Researcher: The target is a molybdopterin-binding oxidoreductase from Halobellus, possibly a single domain of it.

Target sequence: MTATPDAHVTVDGESSVRIPVPLPADHGHETATVEGAFRCSTGDLIAEEWTGLAVDALLLDADAPDETTHVQVAGEDGFTVCVPVGAALDGVLSFAESGESVESDPRFAAPGVSGTRTVKGVRRVRPITLDPSEHPEEREELNPAESDDE

Starting minibinder: RYRFVRAYRNGELLQLTQPAKLFLYRDAADPNGRAIVSIGDFRFRLRIREEDPETNTLIARDLDGRESTASYYFRDGRLWIDLPEGFTIVFAR

The predicted pose of the binder on its target:
Amino acid sequence: MTATPDAHVTVDGESSVRIPVPLPADHGHETATVEGAFRCSTGDLIAEEWTGLAVDALLLDADAPDETTHVQVAGEDGFTVCVPVGAALDGVLSFAESGESVESDPRFAAPGVSGTRTVKGVRRVRPITLDPSEHPEEREELNPAESDDE
Amino acid sequence: RYRFVRAYRNGELLQLTQPAKLFLYRDAADPNGRAIVSIGDFRFRLRIREEDPETNTLIARDLDGRESTASYYFRDGRLWIDLPEGFTIVFAR
Repeated sequence: MTATPDAHVTVDGESSVRIPVPLPADHGHETATVEGAFRCSTGDLIAEEWTGLAVDALLLDADAPDETTHVQVAGEDGFTVCVPVGAALDGVLSFAESGESVESDPRFAAPGVSGTRTVKGVRRVRPITLDPSEHPEEREELNPAESDDE
Repeated sequence: RYRFVRAYRNGELLQLTQPAKLFLYRDAADPNGRAIVSIGDFRFRLRIREEDPETNTLIARDLDGRESTASYYFRDGRLWIDLPEGFTIVFAR
């Protein structure tokens, strides 16, 4: 038994879909291209195009529960966002940058999601259900560098 | 909550290597809902435009803007869904 797991992205619905990092050429997952306006750190609005694995197909393949309201997306550094499922369904898990060969560090991007919520180094995608009275910000971690109790 | 039982195309039972799957979602931008369905190698992406609860019929639009209909009914304790292109999926609770 080998004990050296490679890095991967886990899509944790009622089933798990595991996506190797770096992405194999014959990975078999559906791809999509999305275009949207993204806000950079200077506040400028930049139009970008992202190609990657279609998040809606990944959530379907992972048996996302019917009552899903939001999707948590977490990076390997602990940066975690929680976005409405409708926005996530229009998104991609991008392994490619600027049309080059696939880089190993996947990013989540979606047209309805602010660029400040673009998660780098994605390792987990989790559908969740929030009541209308719950606040998605309670399921986020936007300052993981300050949390190092590990 | 619903588990796949079987699927048909044009009345013929399909021999699937994986269960057919459905994800239904609605929010303020899509108050009637959106659906993603996989059946074998086929996948539907539908935006539901209208529901007639008297007939359990849904009018939907695919990503190309083409309208289609789907319907659902309960039979023998199971949910039956009739989809475009002759597909029918049966789910159990």

All structures and binding outcomes here are computed predictions, not measurements.

What happens with V to H at position 37 of the binder? This strand valine only grazes the target's L60.

Modeller: Predicted affinity is lower, and the model cannot place the binder reliably. So slight a contact explains little, but a polar ring may suit the strand less well than valine.

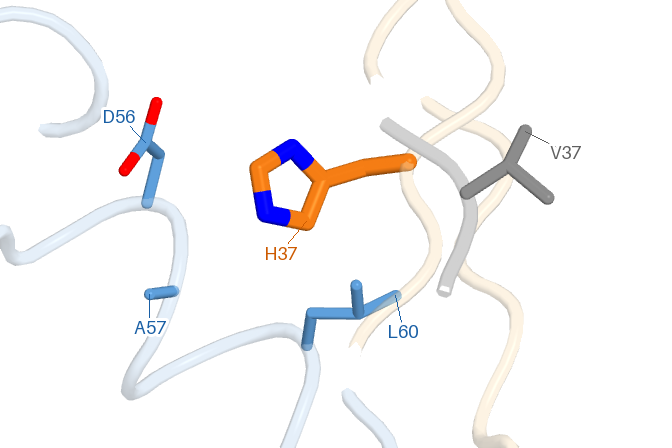
V to H at position 37, overlaid on the earlier pose near target D56, A57 and L60, with the old side chain gray, the new one orange and target residues blue. The close-ups each come from a single predicted structure, whose polar contacts are dashed; some don't hold up in repeat predictions, and the text doesn't count them.

Researcher: The next candidate combines Q to T at position 18, K to R at 21 and R to P at 45. Loop residue Q18 has no regular contact. K21 lies against target L60 and D63, forms a salt bridge with D63 and hydrogen-bonds to D61's backbone. R45 bridges to target E30 and D56.

Modeller: It is predicted to bind far worse, with no dependable pose. Proline removes a positive charge and tends to disrupt strands, so it is a suspect, but the three effects cannot be separated.

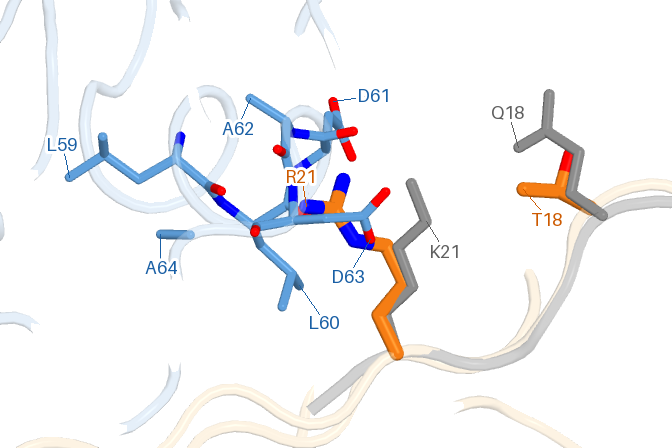
K to R at position 21 and Q to T at 18, overlaid on the earlier pose near target L59 through A64.

Researcher: How about Y to D at position 2, in the binder's first strand, where tyrosine has no lasting contact?

Modeller: That lowers predicted affinity. The aspartate brushes target E14, and binder F23 loses contact with target V85. Extra negative charge may be unwelcome beside this acidic surface.

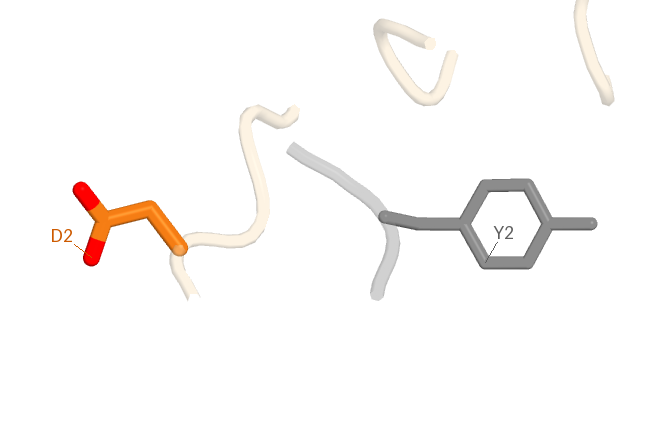
Y to D at position 2, with the old binder overlaid on the new pose and no target residue close enough to draw.

Researcher: And K to D at position 21, replacing the second-strand lysine that pairs with target D63?

Modeller: The candidate is predicted to bind worse. Aspartate still touches target L60, but puts a like charge beside D63, probably turning attraction into repulsion. Binder F23 gains contact with target L59 and L60, while binder R34 loses its salt bridge to target D90.

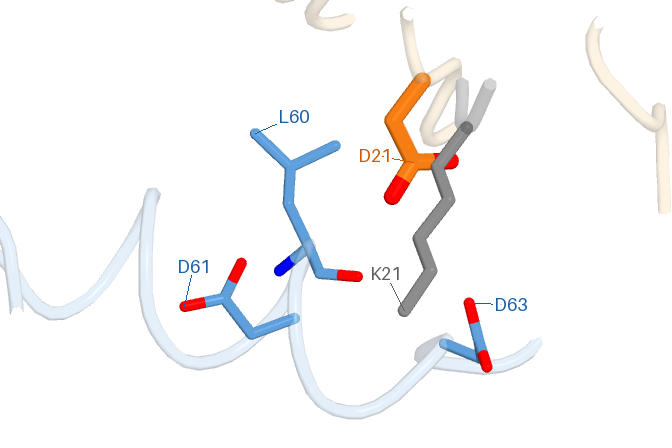
K to D at position 21, beside target L60, D61 and D63.

Researcher: Binder I36, in the third strand, rests against target D56 and L60. What does I to T at position 36 do?

Modeller: Predicted affinity drops. Threonine hardly reaches either residue, although binder R45 now lies against target D56. The smaller, more polar side chain probably covers the target's leucine less well.

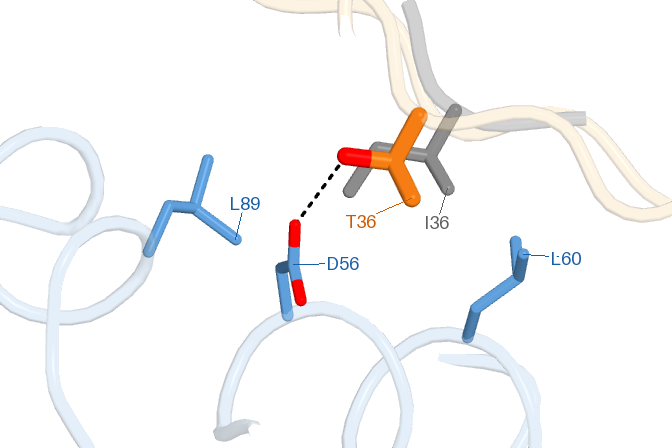
I to T at position 36, with target D56, L60 and L89.

Researcher: Consider L to P at position 22, I to A at 36 and R to A at 45. Strand residue L22 skims target L60 and D66, I36 covers D56 and L60, and R45 pairs with E30 and D56.

Modeller: Predicted affinity is much lower, and no trustworthy pose emerges. A proline in a strand, less hydrophobic bulk and a missing charge could each contribute.

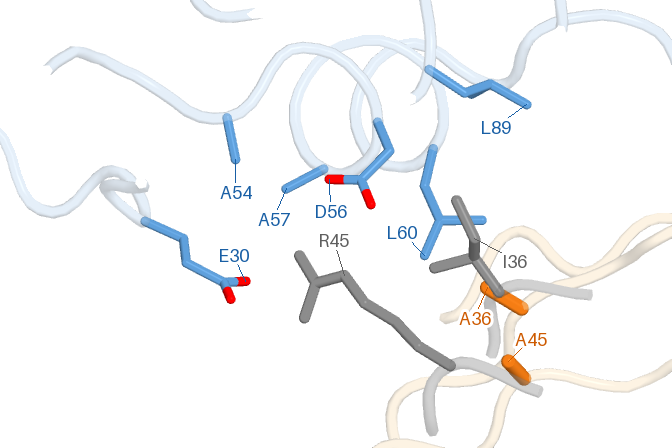
I to A at position 36 and R to A at 45, overlaid on the earlier pose near target E30, D56 and L60.

Researcher: What about R to N at position 43? This fourth-strand arginine forms salt bridges with target E30 and D61 and leans on A57.

Modeller: This candidate is predicted to bind far worse, and its placement becomes uncertain. Asparagine is short and neutral, so it presumably cannot stand in for a long, positive side chain between acidic residues.

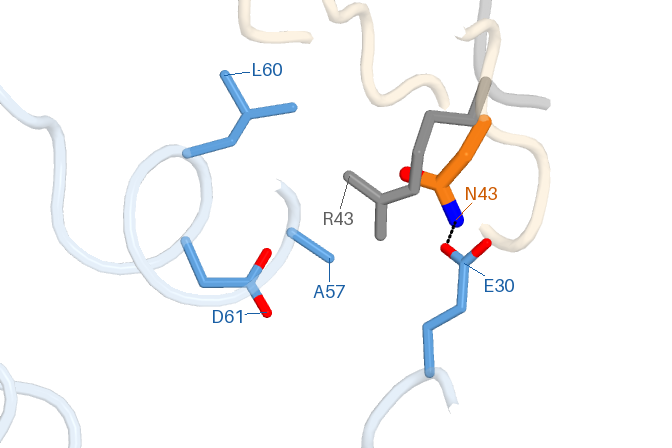
R to N at position 43, with target E30, A57, L60 and D61.

Researcher: Next is L to A at position 63, a binder loop residue with no consistent target contact.

Modeller: Predicted affinity is higher, making this the best design so far, and A63 carries forward. Alanine makes no consistent contact either, so the contacts do not explain the gain.

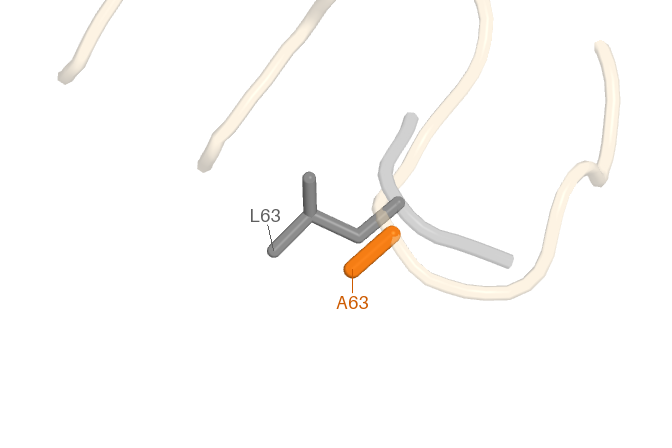
L to A at position 63, with no target residue close enough to draw.

Researcher: On that design, how does R to K at position 45 fare? The arginine, in the fourth strand, pairs with target E30 and D56.

Modeller: Predicted affinity falls sharply, and the model finds no convincing pose. Lysine keeps the charge, so charge alone seems insufficient. Arginine's longer reach and broad, hydrogen-bonding guanidinium group may be needed to engage both acids.

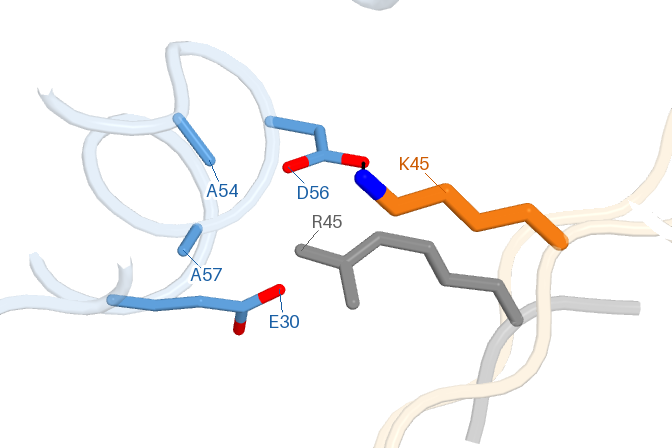
R to K at position 45, with target E30, A54, D56 and A57.

Researcher: What of I to T at position 36 with binder A63 in place? The isoleucine still sits against target D56 and L60.

Modeller: Again it is predicted to bind worse. Threonine only brushes those residues, supporting the idea that its similar branching cannot make up for lost hydrophobic surface.

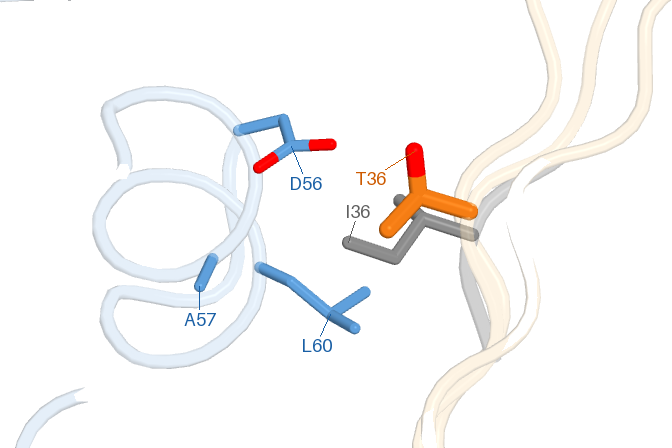
I to T at position 36, with target D56, A57 and L60.

Researcher: Now take R to N at position 1, F to L at 23 and R to K at 34. Terminal R1 has no regular contact. In the strands, F23 touches target A64, T68, V85 and L89, while R34 touches L89, hydrogen-bonds to G86's backbone and pairs with D90.

Modeller: The candidate is predicted to bind better and becomes the best design so far, keeping all three. N1 rests on target D66 and hydrogen-bonds with it. L23 nestles against target L59, L60 and A64, and K34 retains L89 and D90. Binder Y2 and Y25 gain hydrogen bonds to target D66 and P65 respectively, though binder R47 loses a salt bridge to D90. Closer engagement of that target loop may help, but no single substitution can be credited.

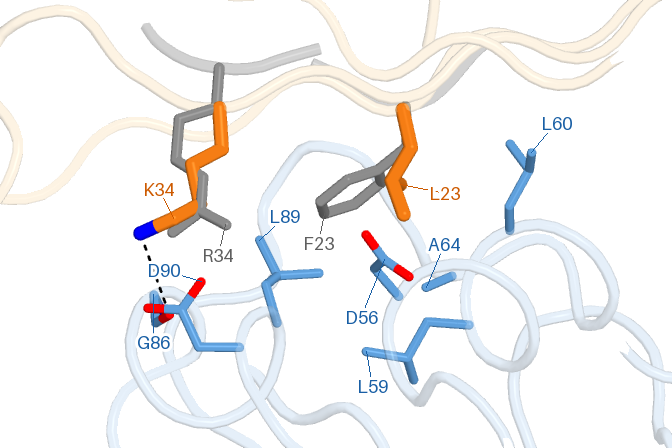
F to L at position 23 and R to K at 34, with target residues including L59, L60, A64, L89 and D90.

Researcher: And E to D at position 54, in a binder loop without any lasting target contact?

Modeller: Predicted affinity is essentially unchanged, so E54 stays. Aspartate also makes no lasting contact, and shortening an acid away from the interface plausibly matters little.

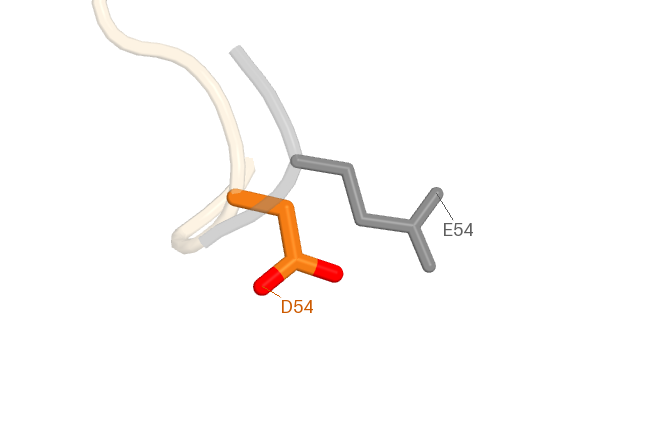
E to D at position 54, with no target residue close enough to draw.

Researcher: Another candidate has N to E at position 1, Y to K at 25 and A to Q at 63. N1 hydrogen-bonds with target D66. Y25, in the second strand, touches target P65, D66, T68, V85 and L89, hydrogen-bonding to T68 and P65's backbone. A63 just grazes target E30.

Modeller: It is predicted to bind much worse, without a reliable pose. Glutamate could repel target D66, and lysine would bring a charge to hydrophobic V85 and L89, but the cause is not isolated.

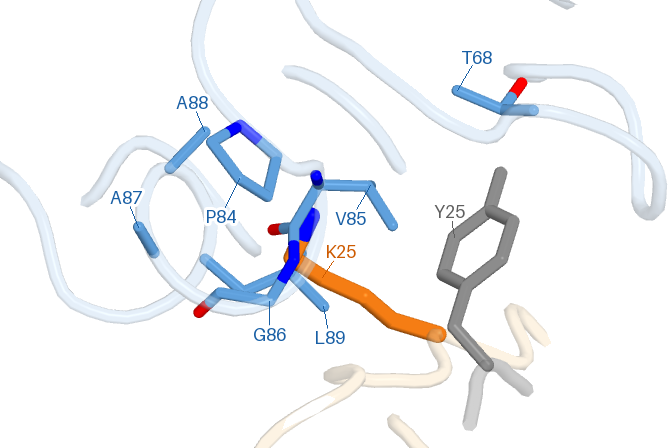
Y to K at position 25, overlaid on the earlier pose near target T68 and P84 through L89.

Researcher: What about Y to F at position 25 alone? That removes the hydroxyl from the tyrosine bonded to target P65 and T68.

Modeller: Predicted affinity is lower. Phenylalanine touches target A64, T68, V85 and L89, but those hydrogen bonds disappear, as do binder Y2's bond to target D66 and binder K21's to target D61. A bulky ring may fit poorly here without the polar bonds that accompany tyrosine.

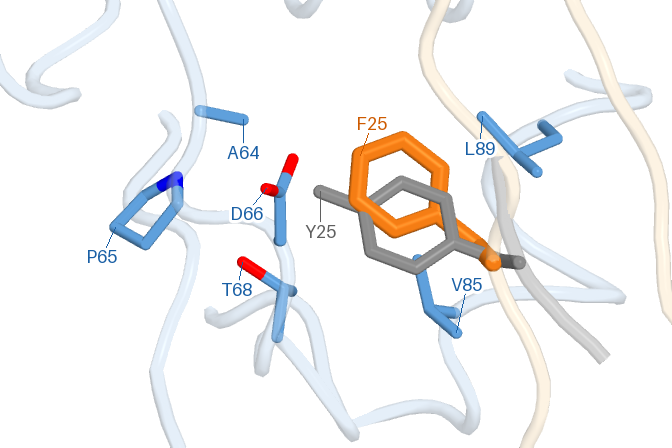
Y to F at position 25, with target A64, P65, D66, T68, V85 and L89.

Researcher: And Y to A at position 25, removing the whole ring that spans the target's P65 loop, V85 and L89?

Modeller: This one is predicted to bind better, so A25 joins the best design so far. Alanine keeps contact with target V85 and L89. Binder N1 gains a hydrogen bond to target E14 while losing one from its backbone to D66. Perhaps the ring carries a crowding cost that tyrosine partly repays through hydrogen bonds, phenylalanine does not, and alanine avoids.

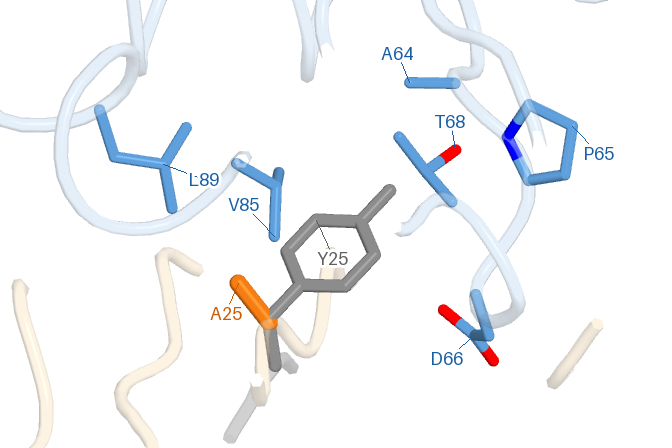
Y to A at position 25, with target A64, P65, D66, T68, V85 and L89.

Researcher: Consider N to D at position 1, L to M at 23 and D to I at 27. N1 hydrogen-bonds to target E14 and D66, L23 sits against L59, L60 and A64, and loop residue D27 hydrogen-bonds to G86's backbone.

Modeller: Predicted affinity is far lower, with no credible pose. Aspartate would face target acids, methionine changes the hydrophobic fit, and isoleucine's side chain cannot hydrogen-bond. Any of these could be responsible.

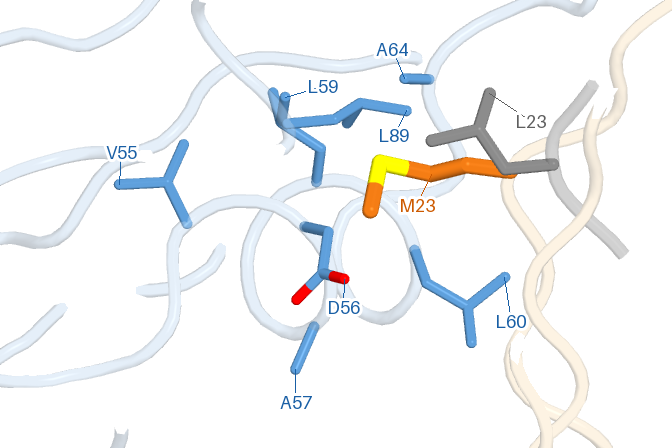
L to M at position 23, overlaid on the earlier pose near target residues including L59, L60, A64 and L89.

Researcher: How does I to L at position 36 fare? Isoleucine now contacts target D56, A57 and L60.

Modeller: It is predicted to bind far worse. Leucine touches the same residues, while binder L23 loses target A64, and binder N1 and D27 gain contact with target D66 and V85 respectively. These shifts hardly explain so large a drop. Given the threonine results, this strand position may need both isoleucine's hydrophobic bulk and its branching near the backbone.

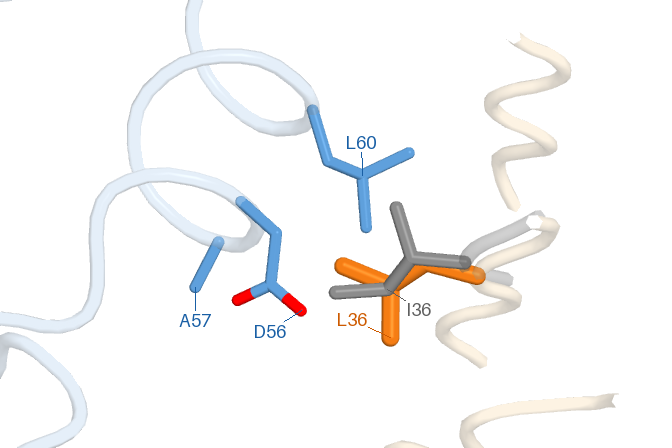
I to L at position 36, with target D56, A57 and L60.

Researcher: Which design is best overall, and what does this target want?

Modeller: The best carries R to N at position 1, F to L at 23, Y to A at 25, R to K at 34 and L to A at 63. It is predicted to bind far better than the start, with a confidently modelled interface.

Final sequence: NYRFVRAYRNGELLQLTQPAKLLLARDAADPNGKAIVSIGDFRFRLRIREEDPETNTLIARDADGRESTASYYFRDGRLWIDLPEGFTIVFAR

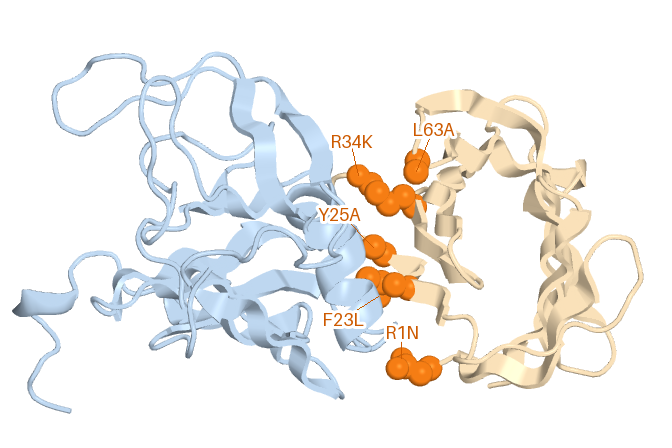
The final complex, with the target pale blue, the binder pale orange and side chains that differ from the start as orange spheres.

The predictions favor positive side chains around a compact hydrophobic center. Binder R43 pairs with target E30 and D61, and R45 with E30 and D56. Binder K21 meets target D63, and K34 meets D90. In the center, binder I36 and L23 cover target L60 and its neighbors, while small A25 meets target V85 and L89. At the edges, binder N1 hydrogen-bonds with target E14 and D66, Y2 with D66, and D27 with G86. Support for N1, L23 and K34 comes only from their joint introduction.

The predictions argue against acids at binder positions 2 and 21, histidine at 37, phenylalanine at 25 and asparagine at 43. They also disfavor apparently conservative swaps: lysine for arginine at 45, and leucine or threonine for isoleucine at 36.